Side-chain swaps in an antibody against a Chryseobacterium NTF2 family protein

Our target is a nuclear transport factor 2 family protein from Chryseobacterium: MKNADTIMIKSVFADNAILQTITKSDVVKTEKLQNFLSSFSKLSKNDADEKIKFEAINIDGNLASVFTPYEFYYKGKFSHCGANSFQLVKQNNVWKIQYLIDTRRTNCNK

Our starting binder is an antibody Fv: VH: EVQLVESGGGLVQPGGSLRLSCAASGFRLLVASIHWVRQAPGKGLEWVAYIFLLFSLQSYADSVKGRFTISADTSKNTAYLQMNSLRAEDTAVYYCARARFSLFLLTYLDYWGQGTLVTVSS VL: DIQMTQSPSSLSASVGDRVTITCRASQSIYSKLAWYQQKPGKAPKLLIYSASSLQSGVPSRFSGSGSGTDFTLTISSLQPEDFATYYCQQYYSLPYTFGQGTKVEIK

The two are predicted to dock like this:
């Protein structure tokens, strides 16, 4: 556990950041940042690993859009895959995550 | 393919300055972190500094704080290590290495450059 | 800072031998441990991340195990190209720290 790690990860999100997931039933669920950070701290301690690639990176001034297909592993075992869609904003010369939405699925053979 | 190429090493007197460059190809520097790791002759590996440009995160080893500055230029896809007030104990091969973007922020170093030698001697 | 202690500092082995190198962290780093191989005059090369995950392109004779404070790198059947120095490294917190290295030499 490390309060410094939680403080560091919180610092990359805008104060009013929106976090969402598109579920199997095509329902969009919104998650509060505090809940995400709590879950993230636990995952960090439990051998969570995320393998991502950068399929698209677009920058226009203080706006960036980053699209990353990913695979997620828990305790060395494949868990799920999907893609992250990040909208980043530059505020006071620092990039922050303003919006993050992802998909999750277990059928990852393409 | 991912490549990192360091340059800018050389011989410098104590108290002098050098700027090292780490030119990246095969990935966007913006979405990775770049670490500098050095190795004194015949010695092990010592972490020096990192930059995670996307989030303006930077940190330095205590041995170089206040003397070294890490920066990056996204238009050139290049990271830099400005080394001031150099000392004999800074003599080393300096490697730049990539850590992939992760929301865990701190990850392993999956690709390394060939290194550039810095010699600080009178 | 988290100290990483490798054992042994060096070892001599023959082609085909099973080689085991250990690494101990001064506090729990969970599984945030990497192993690197370095040959003379070359940069380090990543072998293992997350304590036990094999990097793409690394031969399956390399394996890693452990969590918490105690970690092991194993080479199941040593090959001529495996004579090198091996480093463990924690990436749990800054500063990143490395073990002092283990030199694997031809017997």
């Amino acid at each position: 556990m490390k309060n410094a790690d939680t403080i560091m990860i919180k610092s990359v999100f805008a104060d009013n950041a929106i976090l969402q997931t598109i579920t199997k039933s095509d329902v969009v669920k919104t998650e509060k940042l505090q809940n995400f950070l709590s879950s993230f701290s636990k995952l960090s301690k439990n051998d969570a690993d995320e393998k991502i690639k950068f399929e698209a990176i677009n920058i226009d001034g203080n706006l960036a859009s980053v699209f990353t297909p990913y695979e997620f592993y828990y305790k060395g075992k494949f868990s799920h895959c999907g893609a992250n869609s990040f909208q980043l904003v530059k505020q006071n010369n620092v990039w922050k995550i303003q919006y993050l939405i992802d998909t999750r699925r277990t059928n990852c053979n393409k | 393919e991912v490549q990192l190429v360091e340059s800018g090493g050389g011989l410098v007197q104590p108290g002098g300055s050098l700027r090292l460059s780490c030119a990246a190809s095969g990935f966007r520097l913006l979405v990775a972190s770049i670490h500098w790791v050095r190795q004194a002759p015949g010695k092990g590996l010592e972490w020096v500094a990192y930059i995670f440009l996307l989030f303006s995160l930077q940190s330095y080893a205590d041995s170089v704080k206040g003397r070294f500055t890490i920066s990056a230029d996204t238009s050139k896809n290049t990271a830099y290590l400005q080394m001031n007030s150099l000392r004999a104990e800074d003599t080393a091969v300096y490697y730049c290495a990539r850590a992939r973007f992760s929301l865990f922020l701190l990850t392993y170093l999956d690709y390394w450059g060939q290194g550039t030698l810095v010699t600080v001697s009178s | 800072d988290i100290q990483m202690t490798q054992s042994p500092s060096s070892l001599s082995a023959s082609v085909g031998d099973r080689v085991t190198i250990t690494c101990r962290a001064s506090q729990s780093i969970y599984s945030k441990l990497a192993w690197y191989q370095q040959k003379p005059g070359k940069a380090p090369k990543l072998l293992i991340y997350s304590a036990s995950s094999l990097q793409s392109g690394v031969p399956s004779r390399f394996s890693g195990s452990g969590s918490g404070t105690d970690f092991t790198l194993t080479i199941s059947s040593l090959q001529p190209e495996d004579f090198a120095t091996y480093y463990c490294q924690q990436y749990y917190s800054l500063p990143y720290t490395f073990g002092q290295g283990t030199k694997v030499e031809i017997k």

Let's look at the site. The heavy-chain loops meet a hydrophobic surface that includes the target's Ile9, Val12 and Phe40 on helices, and Ile52, Phe54 and Phe86 on strands. Beside it runs a charged stretch containing Asp47, Asp49, Glu50 and Lys51.

Binder residues carry the label VH or VL, and unlabelled residues are the target's. Numbering is sequential along each chain and follows no antibody scheme. Every structure and outcome here comes from a computer prediction of the interface, and none is measured.

1. We begin in CDR-H3 with VH Phe104Gly. The phenylalanine rests against Phe40, Leu43, Ser44, Ala48 and Asp49. If the binder takes on this swap, its engagement with the target is predicted to suffer. The mutant cannot be placed reliably, so we have no new contacts to read, but losing a large hydrophobic side chain is the likely cost. We keep the starting design.

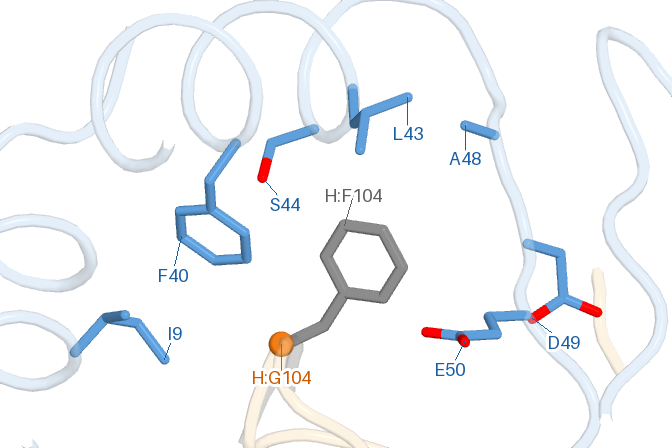
VH Phe104Gly, with the old side chain in gray, the new residue in orange, and target residues including Phe40, Leu43 and Ser44 in blue. The close-ups each come from a single predicted structure, whose polar contacts are dashed; a bond that most other predictions lack is treated as absent in the text.

2. VL Tyr30Leu replaces a CDR-L1 ring that leans on Lys45. Built from the starting design, this mutant is predicted to bind neither more strongly nor more weakly, and we leave it. Leucine touches Lys45 and Asp47, which suggests that this contact needs no aromatic ring.

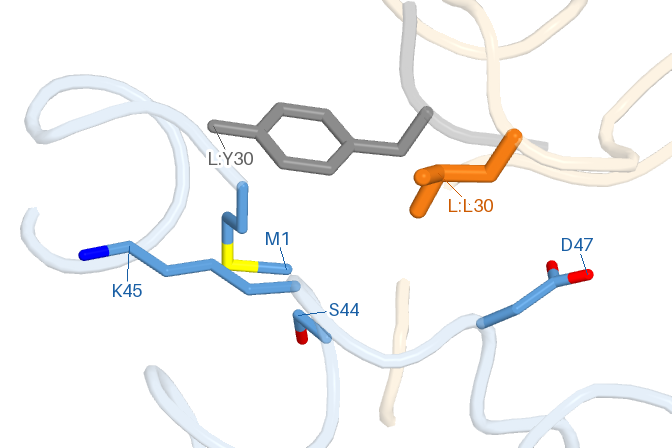
VL Tyr30Leu beside the target's Ser44, Lys45 and Asp47.

3. Next door, VL Ser31Thr alters a serine that hydrogen-bonds to Asp47. The computed verdict is a probable wash, so serine stays. Threonine lies against Asp47 and bonds to it through the backbone, apparently trading one small polar contact for an equivalent.

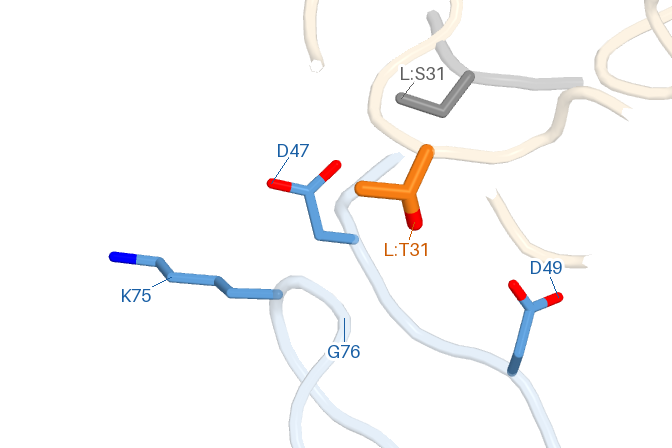
VL Ser31Thr with the target's Asp47, Asp49, Lys75 and Gly76.

4. VH Thr107Gln changes a CDR-H3 residue that has no consistent contact with the target. The predicted outcome is a gain in binding, and this becomes the best design so far. The glutamine finds no stable partner in this model either. Elsewhere, VH Arg100 gains a salt bridge to Asp49 and a hydrogen bond to the Glu50 backbone, and VL Lys32 bonds to Ser44, while VL Ser31 loses its bond to Asp47. The benefit may be indirect, through how the loop sits.

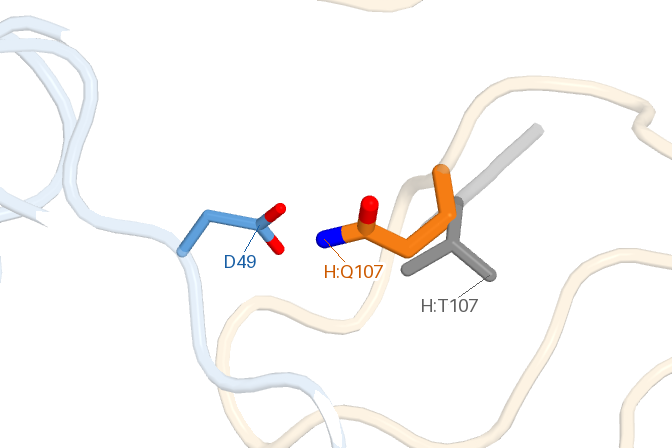
VH Thr107Gln near the target's Asp49.

5. VL Ser93Val is in CDR-L3, where the serine has no lasting hold on the target. Checked in silico, it looks like a wash, and we pass it over. Valine makes no regular contact either, which probably explains the indifference.

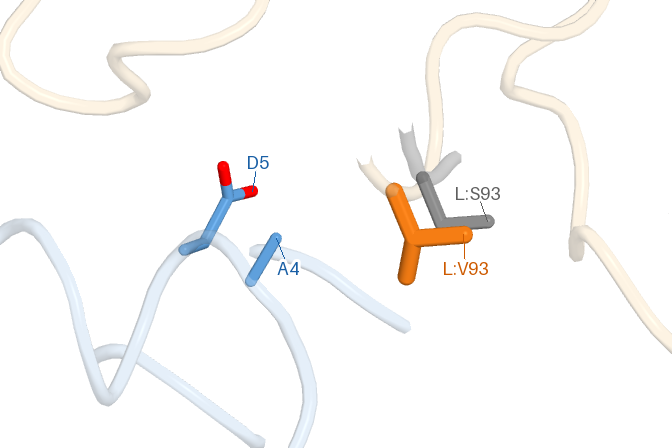
VL Ser93Val with the target's Ala4 and Asp5.

6. VH Phe101Tyr adds a hydroxyl to a CDR-H3 ring lying on Ile52, Phe54 and Phe86. With this swap, engagement is expected to improve, and we carry it forward. Tyrosine keeps Ile52 and Phe54 as the binder settles into a different position. VH Phe55 picks up Phe86, VH Leu54 moves from Trp95 to Phe54, and VH Arg28 bonds to the Ile57 backbone, although CDR-H3 gives up some other packing. The gain may owe more to this rearrangement than to the hydroxyl directly.

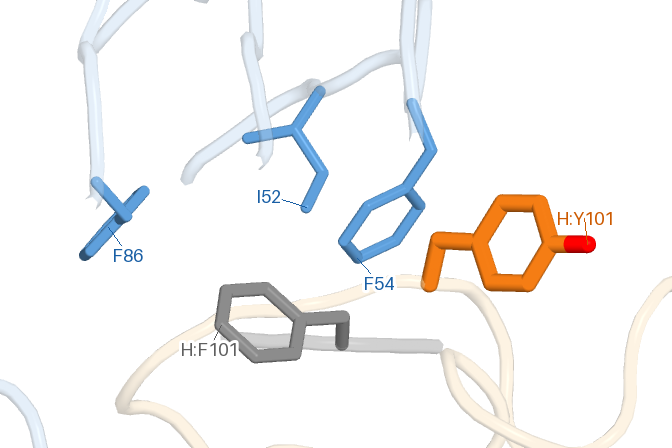
VH Phe101Tyr among the target's Ile52, Phe54 and Phe86.

7. VL Ser50Lys puts a positive charge in CDR-L2, where serine only grazes Asp49. Against the best design so far, the mutant is modelled as neither stronger nor weaker, so we keep serine. Lysine does form a salt bridge with Asp49. Perhaps the cost of shedding water and restraining a flexible side chain cancels the reward.

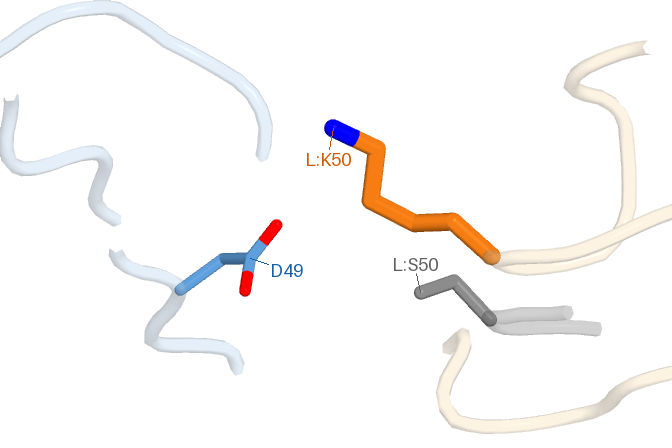
VL Ser50Lys beside the target's Asp49.

8. Now a pair, VH Leu57Asp + Phe104Leu. The CDR-H2 leucine touches Met8 and Val12, while the phenylalanine now meets Ile9 and Phe40 and bonds through its backbone to Glu50. The prediction for binding is a severe impairment, and we drop both swaps. Aspartate hardly reaches Met8. The new leucine keeps Phe40 and the backbone bond, but loses Ile9. A charge on a greasy patch and a smaller hydrophobic anchor could each hurt, and we cannot separate them.

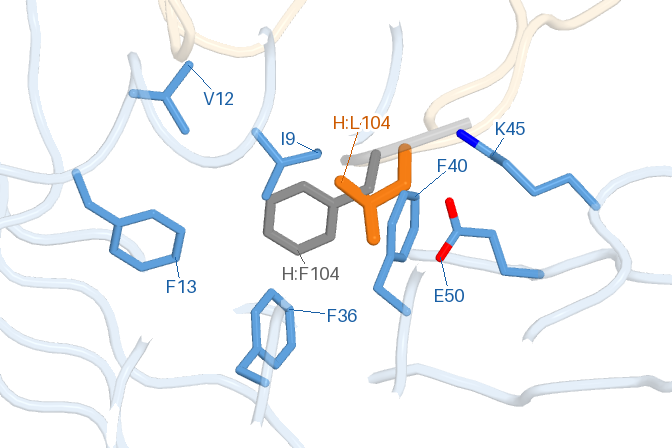
VH Phe104Leu with target residues including Ile9, Phe36, Phe40 and Glu50.

9. VH Gln107Pro revisits our glutamine, which by now hydrogen-bonds to Asp49. The computed outcome is a loss of binding, so glutamine stays. Proline makes no sustained contact, and the heavy chain also loses its packing against Ile59 and its bond to the Ile57 backbone. Proline cannot donate a hydrogen bond, and its rigid ring may also reshape the loop.

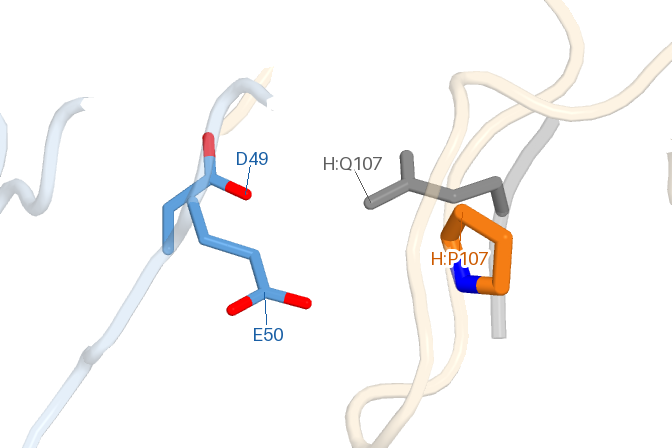
VH Gln107Pro near the target's Asp49 and Glu50.

10. VH Ser102Leu replaces a CDR-H3 serine that sits against Glu50 and hydrogen-bonds to it. In silico, this looks like a major downgrade, and we discard it. Leucine turns to Ile52, Phe54 and Phe86, the binder moves, and VH Phe55 loses Phe86. The new hydrophobic contacts apparently cannot repay a lost hydrogen bond and a disturbed fit.

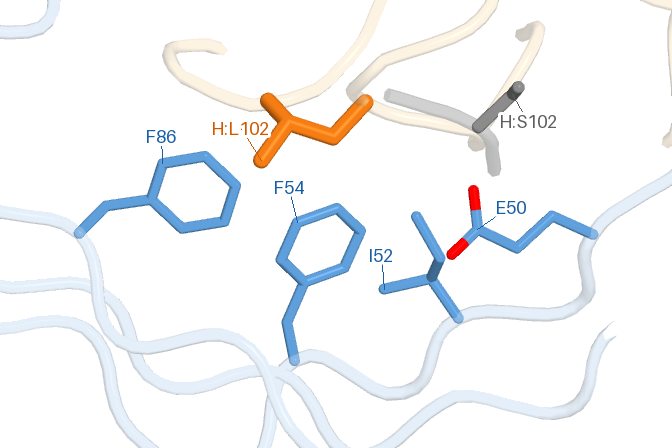
VH Ser102Leu with the target's Glu50, Ile52, Phe54 and Phe86.

11. VL Tyr30Gly removes a side chain that now touches Lys45 and Asp47 and bonds to the Lys45 backbone. If the binder takes this on, its predicted engagement is preserved, and the best design so far stands. Glycine just brushes Asp47, while VL Ser31 gains a backbone bond to that residue and VH Phe104 reaches Phe36. Either the tyrosine contributes little, or these adjustments cover for it.

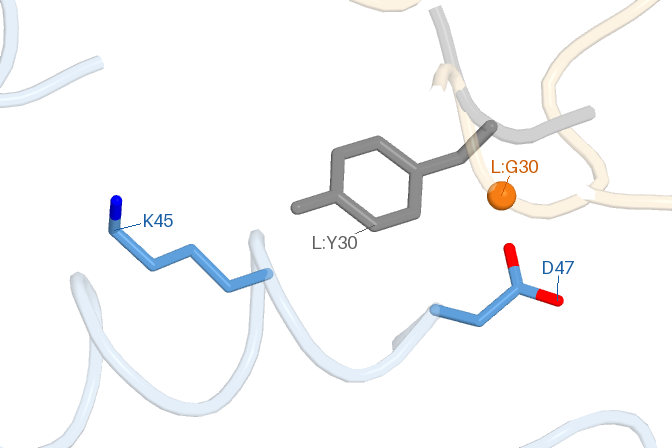
VL Tyr30Gly beside the target's Lys45 and Asp47.

12. VH Leu53Glu brings a negative charge into CDR-H2, where leucine makes glancing contact with Trp95. Built from the best design so far, this mutant is predicted to be the stronger binder, and we adopt it. Glutamate also just skims Trp95. VH Phe104 gains Phe36, while VH Leu54 leaves Phe54 and VH Arg28 loses its bond to Ile57. These contacts do not readily explain the gain.

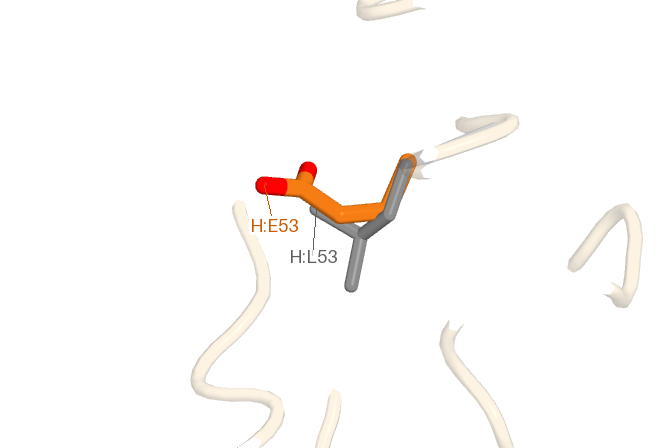
VH Leu53Glu, with no target residue near enough to be drawn.

13. Consider VL Tyr30Thr + Tyr96Phe. The first tyrosine lies along Lys45, Asn46 and Asp47 and bonds to the Lys45 backbone, while the second, in CDR-L3, has no regular target partner. The computed verdict is a probable improvement, and both swaps go forward. Threonine touches and hydrogen-bonds to Asp47, VL Lys32 gains a salt bridge to Asp49, and the phenylalanine remains unengaged. A better match to the acidic stretch is plausible, but neither swap is tested alone.

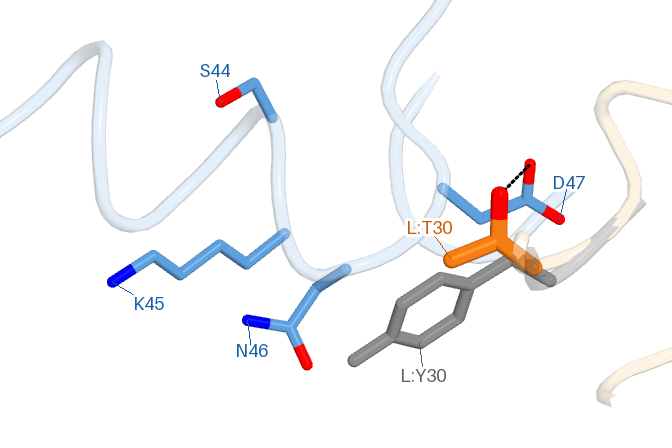
VL Tyr30Thr alongside the target's Ser44, Lys45, Asn46 and Asp47.

14. VH Phe55Met + Phe104Gly changes two rings. The first, in CDR-H2, contacts Val12, Phe86, Leu88 and Ile97, and the second sits among Ile9, Phe13, Phe36, Phe40 and Ile97, with its backbone bonded to Glu50. The predicted outcome is a large loss of binding, so both rings stay. Methionine only grazes Val12 and Ile97, and glycine scarcely meets Glu50. Lost hydrophobic packing is the likely cause. The glycine swap is unfavorable by itself in our first mutant, but methionine's share is unknown.

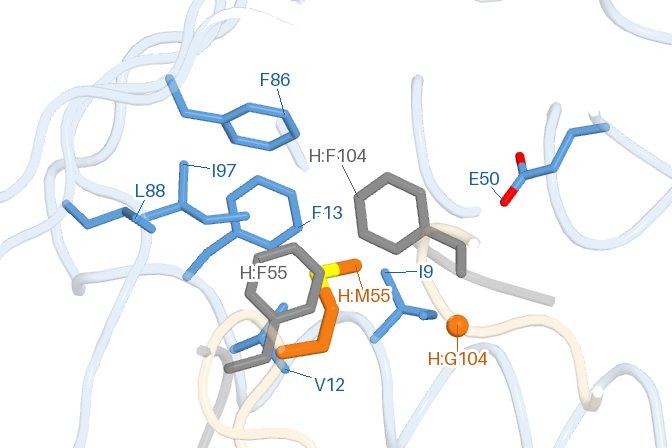
VH Phe55Met + Phe104Gly with target residues including Ile9, Val12, Phe13, Phe86 and Ile97.

15. VH Tyr101Trp enlarges the ring that rests on Ile52 and Phe54. Checked by computation, it looks like a steep downgrade, and we retain tyrosine. Tryptophan contacts Phe54 and Phe86 but gives up Ile52, and CDR-H2 loses contacts with Val12, Leu88 and the Trp95 backbone. Since phenylalanine and tyrosine are both accommodated here, the double ring is probably too bulky.

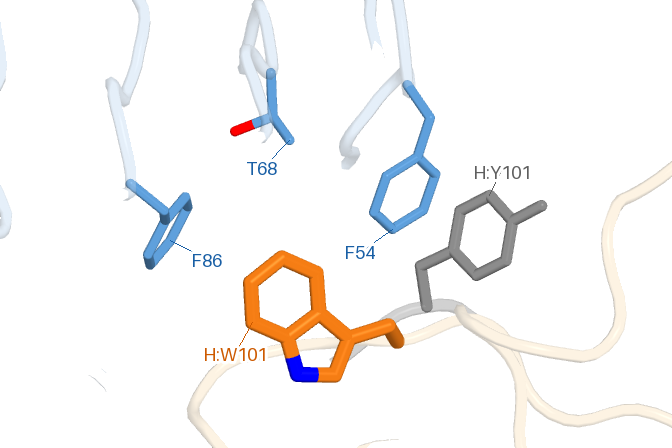
VH Tyr101Trp, with the old binder laid onto the new pose, beside the target's Phe54, Thr68 and Phe86.

16. VH Arg100Tyr replaces the CDR-H3 arginine that pairs with Asp49 and bonds to the Glu50 backbone. With this swap, engagement is expected to weaken, so arginine stays. Tyrosine leans on Lys51 and makes neither polar interaction, which suggests that this spot favors a positively charged hydrogen-bond donor.

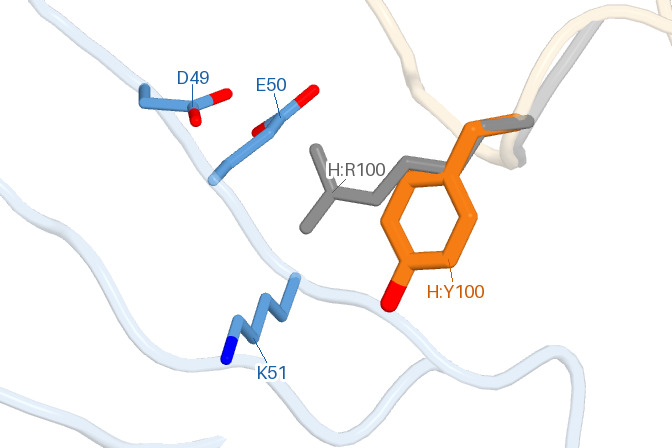
VH Arg100Tyr with the target's Asp49, Glu50 and Lys51.

The best design overall is mutant 13, carrying VH Leu53Glu + Phe101Tyr + Thr107Gln and VL Tyr30Thr + Tyr96Phe. Its interface is modelled with confidence, and it is predicted to bind far better than the starting design.

Here is its sequence: VH: EVQLVESGGGLVQPGGSLRLSCAASGFRLLVASIHWVRQAPGKGLEWVAYIFELFSLQSYADSVKGRFTISADTSKNTAYLQMNSLRAEDTAVYYCARARYSLFLLQYLDYWGQGTLVTVSS VL: DIQMTQSPSSLSASVGDRVTITCRASQSITSKLAWYQQKPGKAPKLLIYSASSLQSGVPSRFSGSGSGTDFTLTISSLQPEDFATYYCQQYYSLPFTFGQGTKVEIK

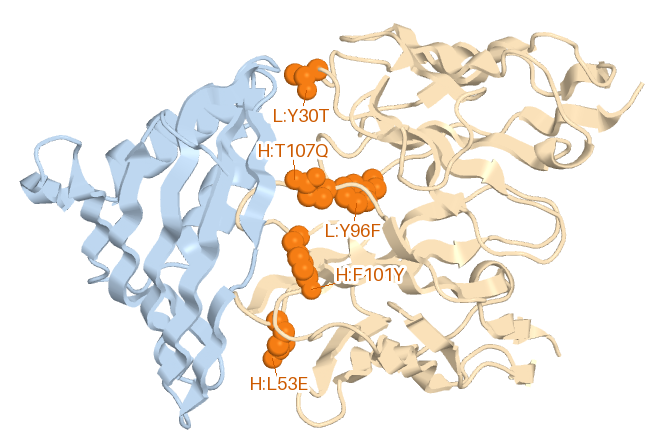
The whole final complex, with the target in pale blue, the binder in pale orange, and the side chains that differ from the start as orange spheres.

So what does this target want? The predictions favor a hydrophobic center supplied by the heavy chain. VH Phe104 sits against Ile9, Phe13, Phe36 and Phe40, while VH Tyr101 and VH Leu103 cover Ile52 and Phe54. At VH 101, tyrosine is preferred to both phenylalanine and tryptophan. VH Phe55 and VH Leu57 extend the greasy surface toward Val12, although each is changed only as part of a pair.

Along the acidic stretch, the predictions favor polar partners: a positive charge at VH Arg100, a small hydroxyl at VH Ser102 and an amide at VH Gln107. VL Thr30 and VL Lys32 join them, though VL 30 tolerates very different side chains. Glutamate is also favored at VH 53, for reasons that remain unclear.

The predictions argue against stripping the ring from VH 104, putting a bulky hydrophobe at VH 102, or removing the heavy chain's hydrogen bonds to Asp49 and Glu50. More tentatively, they disfavor a negative charge facing Met8 and Val12. A new contact, even a salt bridge, need not improve predicted binding, so judge each swap by what happens across the whole interface.